# Recognition of a DUF4031 domain by a helical minibinder

The starting design is a 65-residue minibinder with four helices, set against a DUF4031 domain-containing protein from Actinomycetota. Every structure and effect described here is a computed prediction, and no binding has been measured.

Target sequence: MTVLVDEAVWPWRGARWAHLVSDESVAELHAFARRLGLRRMAFQGDHYDIPTDVRERALALGAEAVRGRDLVRRLRAAGLRLAAPDRPGSWEEVGRWSAPGSRPDLGSMDLVVPGDLAEAFQGVDARWTSVDVVAFHRLVSQRWAEVALVVDDDEGVVLVGDVPAGVEVRCHDDRLVELLTPRRRETR

Starting design: EFEFLKKLFNNLDFYYDFADTPEGKELLEDLEEAEKEGNDEGYKKAVKRLKKIVKKNKKIFKKED

Predicted starting complex, target first:
């Protein structure tokens, strides 16, 4: 196991926060994060930000507690520490459909929701009278952005069927489906 | 303020150099206490103190990687 956590000392939004990394690969980190039930949107390019309760579950699943300087050293030694210009920016909400009554037609909103996400969304089954559908955008590098579509409902949300290649999917407790795809930035 | 704080937390080299000092620990406690109490003025003061520390260490921020 090469998944590491540091000490949860950073106070934010009523919790203390730590970092979760892999010193082997981003793929290992994502696999471990899925076992923790982490949102893909919590991924910061080379780590996840995790609150104390998630940190405790990570330790129970076999993550190694280390001092933060050792975390950074091992991340760099693996060639996985991103330089500052290559780190993702913050998520910005760019679209919202709250309790729309029927499945919204996201295909007509290509400037907000890329076509592959709109296609993946066709496989989402929800109660359209109570669901929230939210689109988010962030810059991740000079050439790339990411768009995420989050479908959330206490009455139940599931994904049925396959999604287009390149669309990342996470499902959380049959109440939230998270779809994410990279998007090339315009060069202007 | 949220963007500044998030950027700082994700600047791992600066964060660990800062968070392990007695001054850093006190400042993080002040931020936490102000947030819990809804003390907007205390929170803003703590953020200003943190910005001064960052300003003092600008080259670490720019050359972390």
């Amino acid at each position: 196991m090469t998944v590491l956590v540091d000490e949860a000392v950073w106070p934010w939004r009523g919790a203390r926060w730590a970092h979760l990394v892999s010193d082997e690969s981003v793929a290992e980190l994502h696999a471990f994060a899925r076992r923790l039930g982490l949102r893909r949107m919590a991924f910061q390019g080379d780590h996840y930000d995790i609150p104390t309760d998630v940190r405790e579950r990570a330790l129970a699943l076999g993550a190694e507690a280390v001092r933060g300087r050792d975390l950074v050293r091992r991340l760099r030694a693996a060639g996985l520490r991103l330089a500052a210009p290559d780190r993702p920016g913050s998520w910005e909400e760019v679209g919202r459909w709250s309790a729309p009554g029927s499945r919204p037609d996201l295909g007509s909103m290509d400037l907000v929701v890329p076509g592959d996400l709109a296609e993946a969304f066709q496989g989402v089954d929800a109660r359209w009278t109570s669901v929230d559908v939210v689109a988010f955008h962030r810059l991740v590098s000079q050439r790339w952005a990411e768009v995420a579509l989050v479908v959330d409902d206490d009455e139940g949300v599931v994904l049925v069927g396959d999604v287009p290649a390149g669309v990342e999917v996470r499902c959380h407790d049959d109440r939230l489906v998270e779809l994410l795809t990279p998007r090339r930035r315009e060069t202007r | 303020e949220f963007e500044f704080l998030k950027k700082l937390f994700n600047n791992l080299d600066f964060y660990y150099d800062f968070a392990d000092t007695p001054e850093g620990k006190e400042l993080l406690e002040d931020l936490e206490e102000a947030e819990k109490e809804g003390n907007d003025e205390g929170y803003k003061k703590a953020v200003k103190r943190l910005k001064k520390i960052v300003k003092k260490n600008k080259k670490i921020f720019k050359k972390e990687d």

The binder's first helix lays L5, L8 and F9 against W10, a strand residue of the target. F9 also reaches the target's W17, A18, H19 and D49, while binder N10 hydrogen bonds to target H47. From the second helix, L12, Y15 and Y16 cover a surface running from the target's W10 and H19 to its helical V72, and D13 and D17 pair with target R76 and R69. The third helix follows the target from W10 to R16, and E64, near the binder's C terminus, forms salt bridges with target R81 and R87.

Each variant below makes one swap in the best design so far and is compared with that design.

## 1. E64D

Predicted binding to the target after E64D is essentially unchanged. In the binder's fourth helix, glutamate pairs with the target's R81 and R87. Aspartate has the same charge but is one methylene shorter, and it only grazes R87. The salt bridges appear to contribute little, and the starting design is retained.

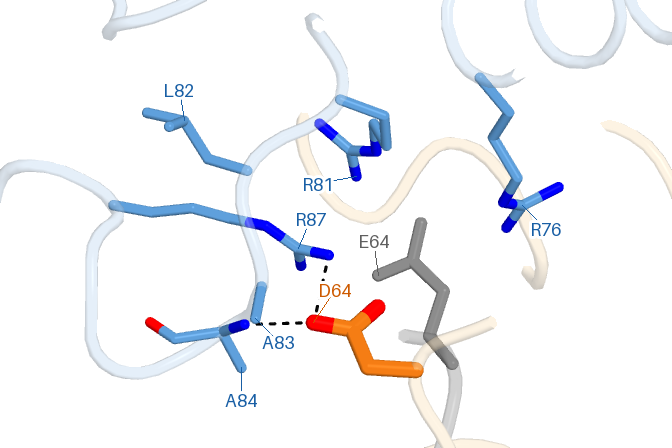
E64D beside target R76, R81 and R87, with the old side chain in gray, the new one in orange and target residues in blue. Throughout, dashed lines are the polar contacts of just the one model drawn; the discussion ignores those that don't recur across predictions.

## 2. L28Y

If the binder takes on L28Y, its engagement with the target is expected to be severely impaired. Leucine in the third helix rests against the target's W10 and P11. With tyrosine, the binder has no reliably predicted placement, so new contacts cannot be described. A long, rigid ring with a polar tip may not fit the space that leucine fills. L28 stays.

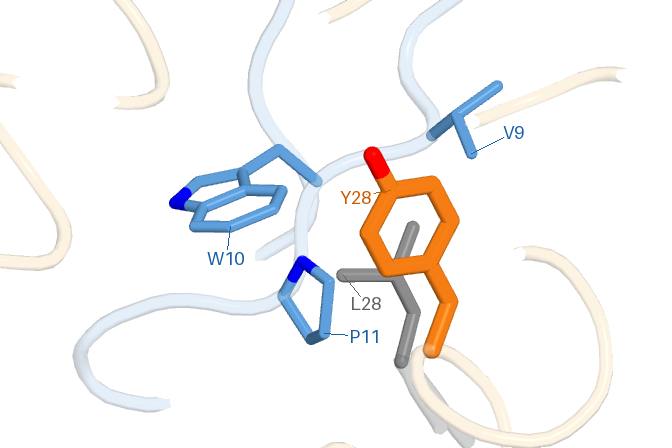
L28Y with target V9, W10 and P11.

## 3. E64A

The predicted change in binding for E64A is negligible. Alanine gives up the salt bridges to target R81 and R87, leaving only a faint touch on R87. Elsewhere, binder F2 gains contact with target W12, and the backbone of binder N10 loses its hydrogen bond to R81. Even the charge at position 64 seems dispensable, perhaps because water competes well for ion pairs near a chain end. The swap is not kept.

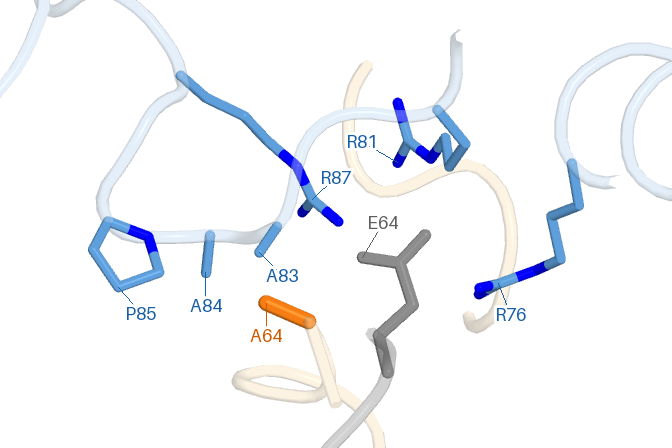
E64A near target R76, R81, A84 and R87.

## 4. L8I

After L8I, predicted binding is greatly improved. Both leucine and isoleucine lie against the target's W10 from the first helix, and in the variant binder F2 also settles against target W12. That contact appeared with E64A too, without a net benefit, so it is a weak explanation. Isoleucine branches closer to the backbone and may fit the tryptophan or the binder's own core more closely, although the contacts do not establish this. L8I is carried forward.

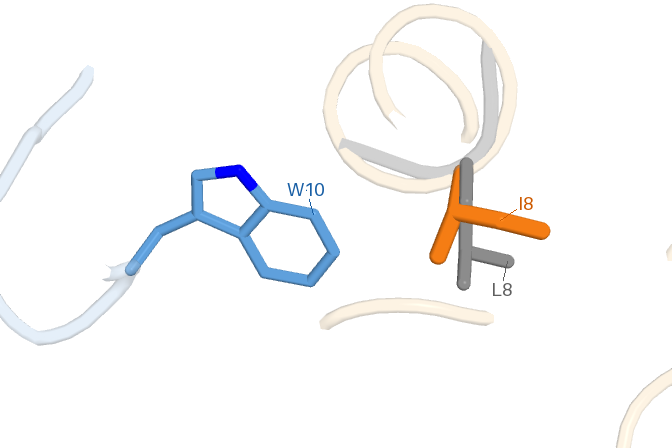
L8I next to target W10.

## 5. L50F

With L50F, the binder's engagement will likely be much weaker. Leucine in the fourth helix only skims the target's W10, whereas phenylalanine makes full contact with it. Added contact is therefore no guarantee of a better interface. The larger ring may crowd the other binder side chains gathered around this tryptophan. The best design so far keeps L50.

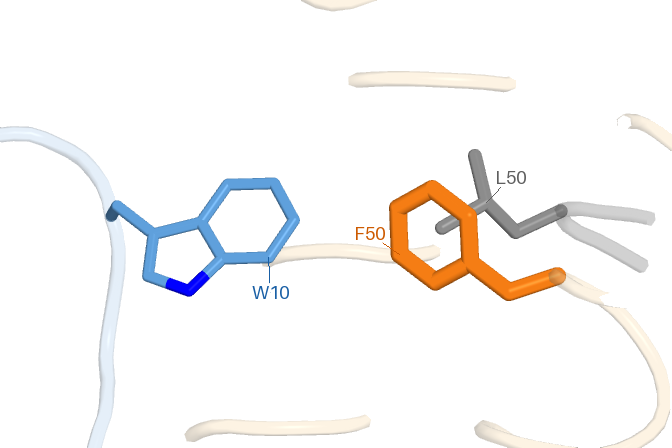
L50F next to target W10.

## 6. F9L

For F9L, the computed effect on binding is a large decrease. Phenylalanine in the first helix sits among the target's W10, W17, A18, H19 and D49, with a backbone hydrogen bond to H19. Leucine keeps these except for the contact with A18.

The neighbors also adjust. Binder F2 trades its packing against target W12 for a backbone hydrogen bond, K6 meets W12, L5 gains a backbone hydrogen bond to W10, and N10 loses its backbone bond to R81. Hydrophobicity alone seems insufficient in this aromatic pocket, which a broad, flat ring probably fills better. F9 stays.

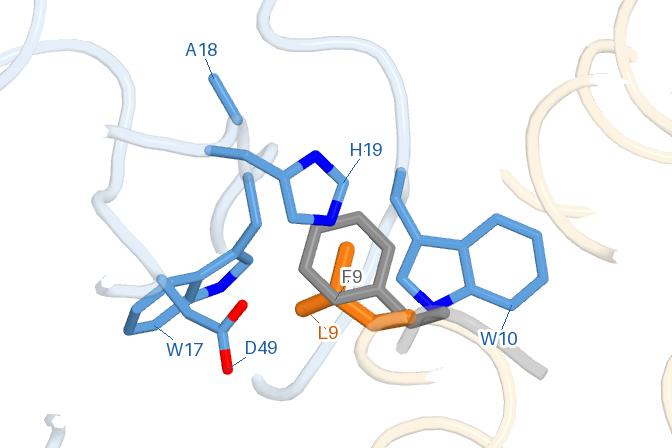
F9L among target W10, W17, A18, H19 and D49.

## 7. F2V

Predicted binding after F2V is about the same. Phenylalanine at the start of the first helix leans on the target's W12, while the smaller valine makes no lasting contact. This aromatic pairing appears to be optional, which further suggests that it is not the source of the gain from L8I. The swap is not adopted.

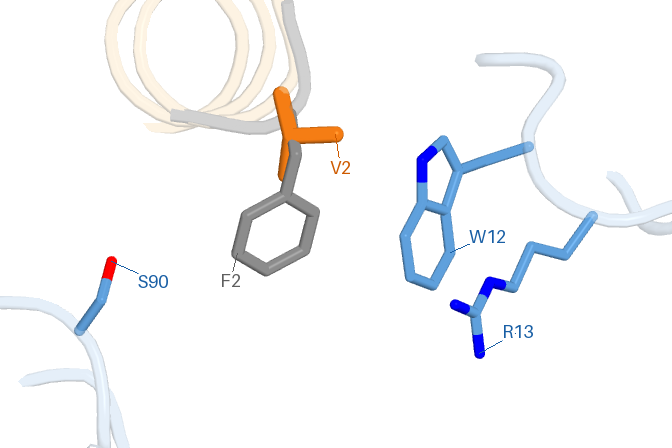
F2V near target W12, R13 and S90.

## 8. N10L

If the binder takes on N10L, its engagement is predicted to suffer badly. Asparagine in the first helix lies against H47, in a target loop, and hydrogen bonds to it. Leucine leaves H47 and contacts target Q44, although the backbone hydrogen bond to R81 survives. The two side chains are similar in size, so the likely problem is a nonpolar group among polar partners to which it cannot hydrogen bond. N10 is retained.

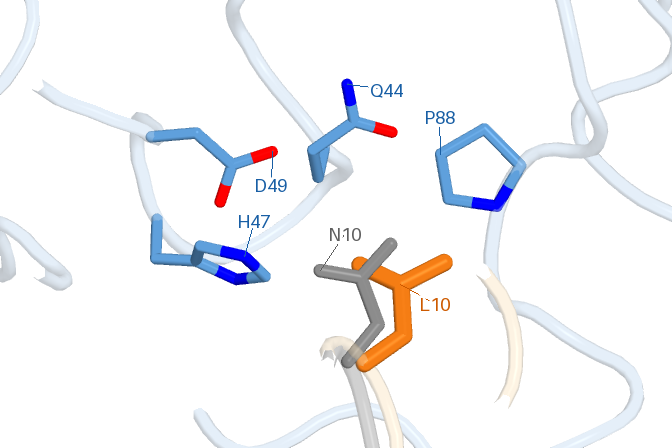
N10L near target Q44, H47 and D49.

## 9. F9E

The predicted change for F9E is a steep fall in binding. The phenylalanine ring that lies among target W10, W17, A18, H19 and D49 is gone, and the glutamate variant yields no dependable bound arrangement. Besides losing aromatic packing, it would bring a negative charge into a sheltered site beside D49, which probably adds to the cost. The swap is discarded.

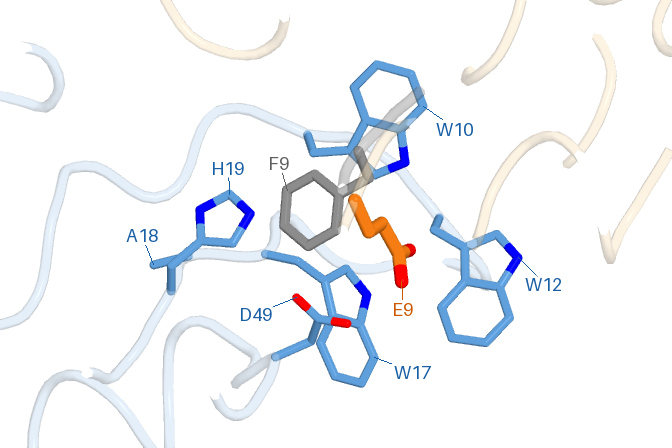
F9E with target W10, W17, A18, H19 and D49.

## 10. E1M

After E1M, modelled binding is improved. Neither glutamate nor methionine holds a persistent contact with the target from this loop position at the binder's N terminus. The contacts do not explain the gain, which may be an indirect effect on the start of the first helix. E1M joins L8I in the best design so far.

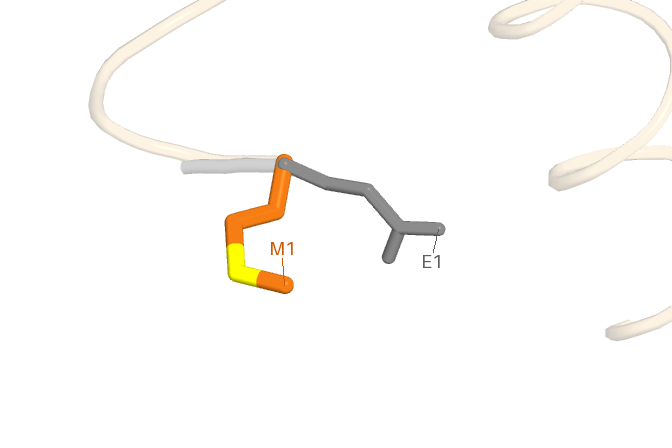
E1M, with no target residue close enough to be drawn.

## 11. D65Q

With D65Q, engagement with the target will likely be preserved. The binder's last residue hydrogen bonds to the backbone of target A84 in the starting design, but by now it only brushes A83, A84 and R87. Neutral glutamine just brushes A84. With so loose an attachment, the charge appears to matter little, and D65 stays.

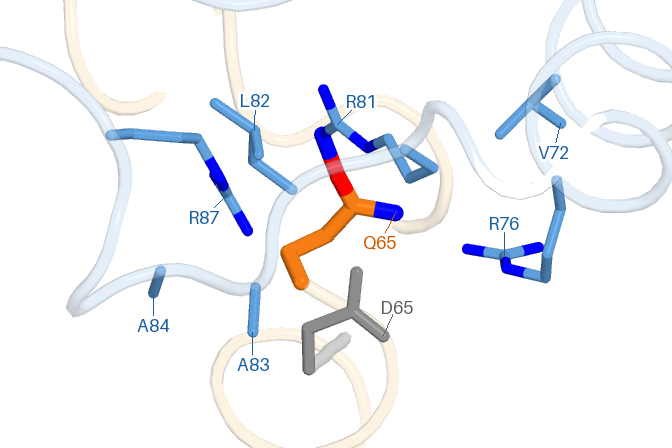
D65Q near target R81, A83, A84 and R87.

## 12. L12F

The computed effect of L12F is an increase in binding. Leucine in the second helix contacts the target's H19, V72 and R81. Phenylalanine keeps these partners and extends to H47, while binder Y16 loses a contact with target R69. The site seems to have room for a ring, and histidine and arginine both offer flat groups that suit aromatic packing. L12F is carried forward with E1M and L8I.

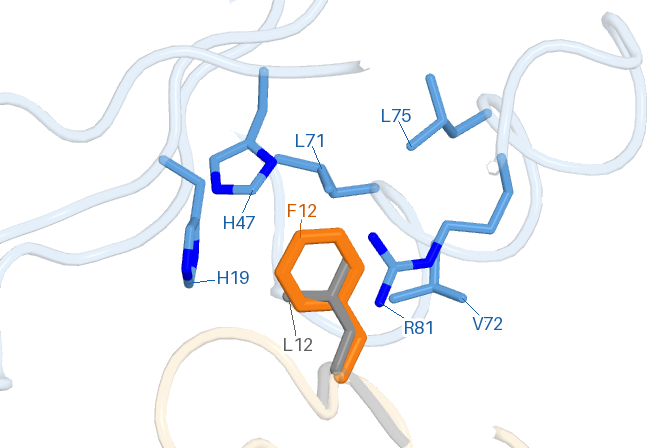
L12F among target H19, H47, V72 and R81.

## 13. F9Q

Predicted binding after F9Q is reduced. Glutamine keeps the contact with target W10 and the backbone hydrogen bond to H19, and it adds a hydrogen bond to D49. It loses the packing against W17, A18, H19 and D49, however. Elsewhere, binder N10 exchanges its hydrogen bond to H47 for one to R81, and binder E64 gains packing against R87. The bond to D49 may soften the loss, but it does not seem to replace the ring. F9 stays.

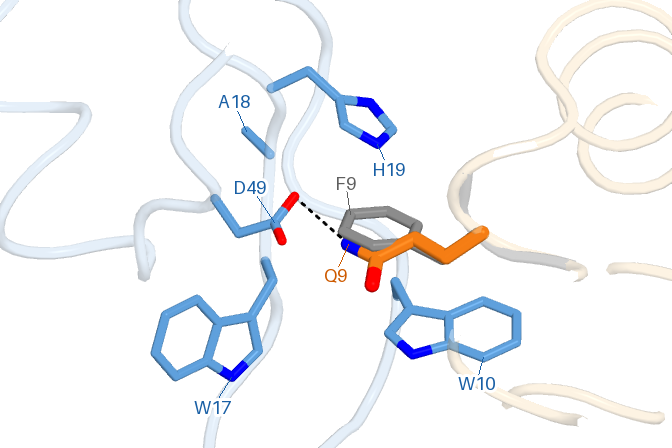
F9Q among target W10, W17, A18, H19 and D49.

## 14. F9S

If the binder takes on F9S, its engagement is expected to be strongly impaired. Serine is far too small to span the space that phenylalanine occupies between target W10, W17 and H19, and the prediction offers no trustworthy position for the binder. Nonpolar, acidic, amide and small replacements have all fared worse here, which points to a need for the ring's size and shape. The swap is not kept.

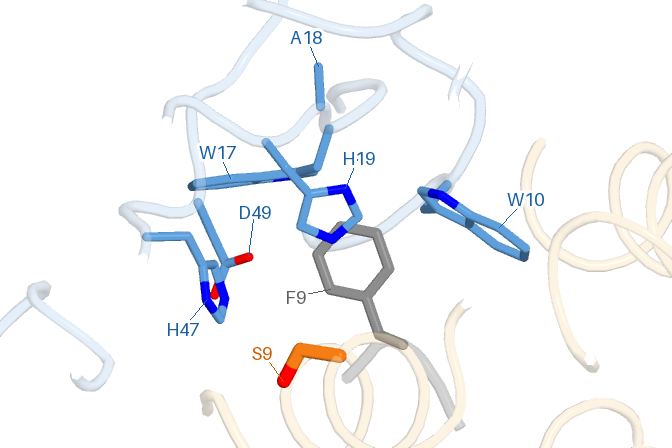
F9S with target W10, W17, H19, H47 and D49.

## 15. E64D

Applied to the best design so far, E64D brings no appreciable change in predicted binding. In this setting glutamate forms salt bridges with target R76 as well as R81 and R87. Aspartate gives these up and is left with a backbone hydrogen bond to R87. Even this wider ionic network seems to add little net stability. E64 is retained.

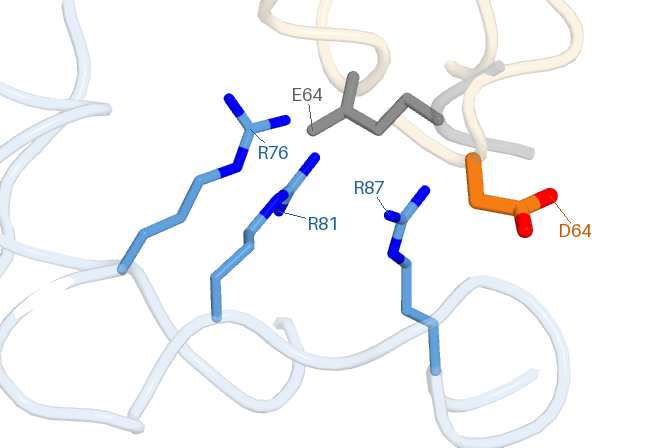
E64D beside target R76, R81 and R87.

## 16. D17E

After D17E, predicted binding is much as before. Aspartate in the second helix forms a salt bridge with R69 on a target helix, whereas the longer glutamate makes only glancing contact. Binder D20 also pairs with R69 and may make the loss easier to absorb. D17 stays.

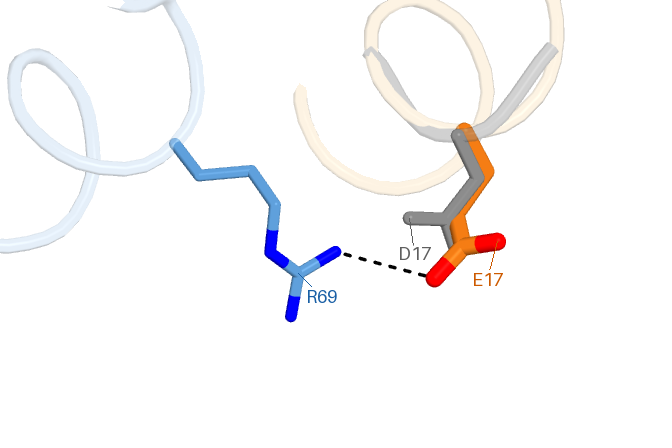
D17E next to target R69.

## 17. E32F

With E32F, the binder's engagement will likely hold at about the same level. Glutamate in the third helix lies against target P11 and pairs with R16. Phenylalanine replaces the salt bridge with packing across P11, A15 and R16. Binder E29 takes over the pairing with R16, and binder L31 meets P11, so the gains may simply balance the loss.

Binder N10 again switches its hydrogen bond from H47 to R81, this time with no net penalty. Having a polar partner there may matter more than which partner it is. E32F is not adopted.

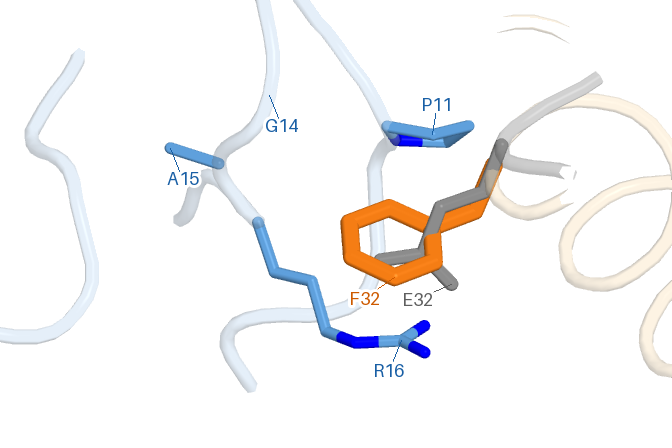
E32F near target P11, G14, A15 and R16.

## 18. D20E

For D20E, the predicted change in binding is minimal. Aspartate in the second helix pairs with target R69, while glutamate only grazes R67 and R69. Binder K6 gains a hydrogen bond to target Q44, and N10 once more trades H47 for R81. As at position 17, the exact geometry of the ion pair appears unimportant. D20 stays.

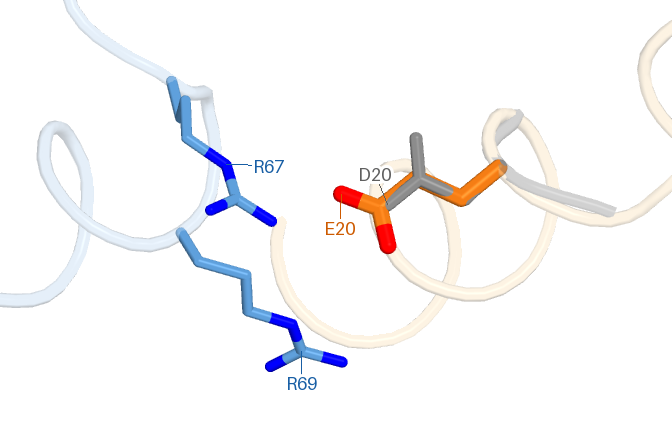
D20E near target R67 and R69.

## The resulting design

The best design overall is E1M/L8I/L12F. It is predicted to bind far better than the starting design, and its interface is modelled with confidence.

Final sequence: MFEFLKKIFNNFDFYYDFADTPEGKELLEDLEEAEKEGNDEGYKKAVKRLKKIVKKNKKIFKKED

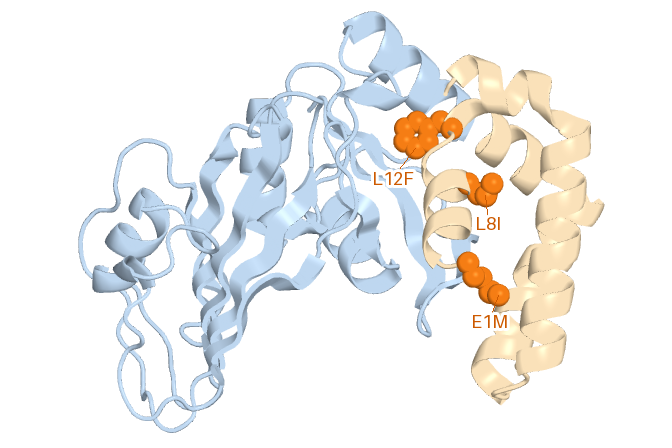
The whole final complex, with the target in pale blue, the binder in pale orange and the side chains changed by E1M/L8I/L12F as orange spheres.

## What this target wants from a binder

The predictions favor a closely fitted hydrophobic center on the binder's first two helices. Phenylalanine is preferred at position 9, in the pocket formed by target W10, W17, A18, H19 and D49, and at position 12, against target H19, H47, V72 and R81. Isoleucine suits position 8, beside target W10. Between the two rings, position 10 appears to need a polar side chain such as asparagine, able to hydrogen bond to H47 or R81. Methionine is favored over glutamate at position 1, for reasons the contacts leave open. Binder L5, Y15 and Y16 also line the interface, but their preferences are untested.

The modelled outcomes argue against removing the ring at position 9, placing leucine at position 10, or enlarging L28 and L50 to aromatic residues around the target's W10. Binder positions 2, 17, 20, 32, 64 and 65 tolerate the swaps tried, even when salt bridges are lost. For this target, the predictions favor an exact fit around W10 and H19 over adjustments to the surrounding charges.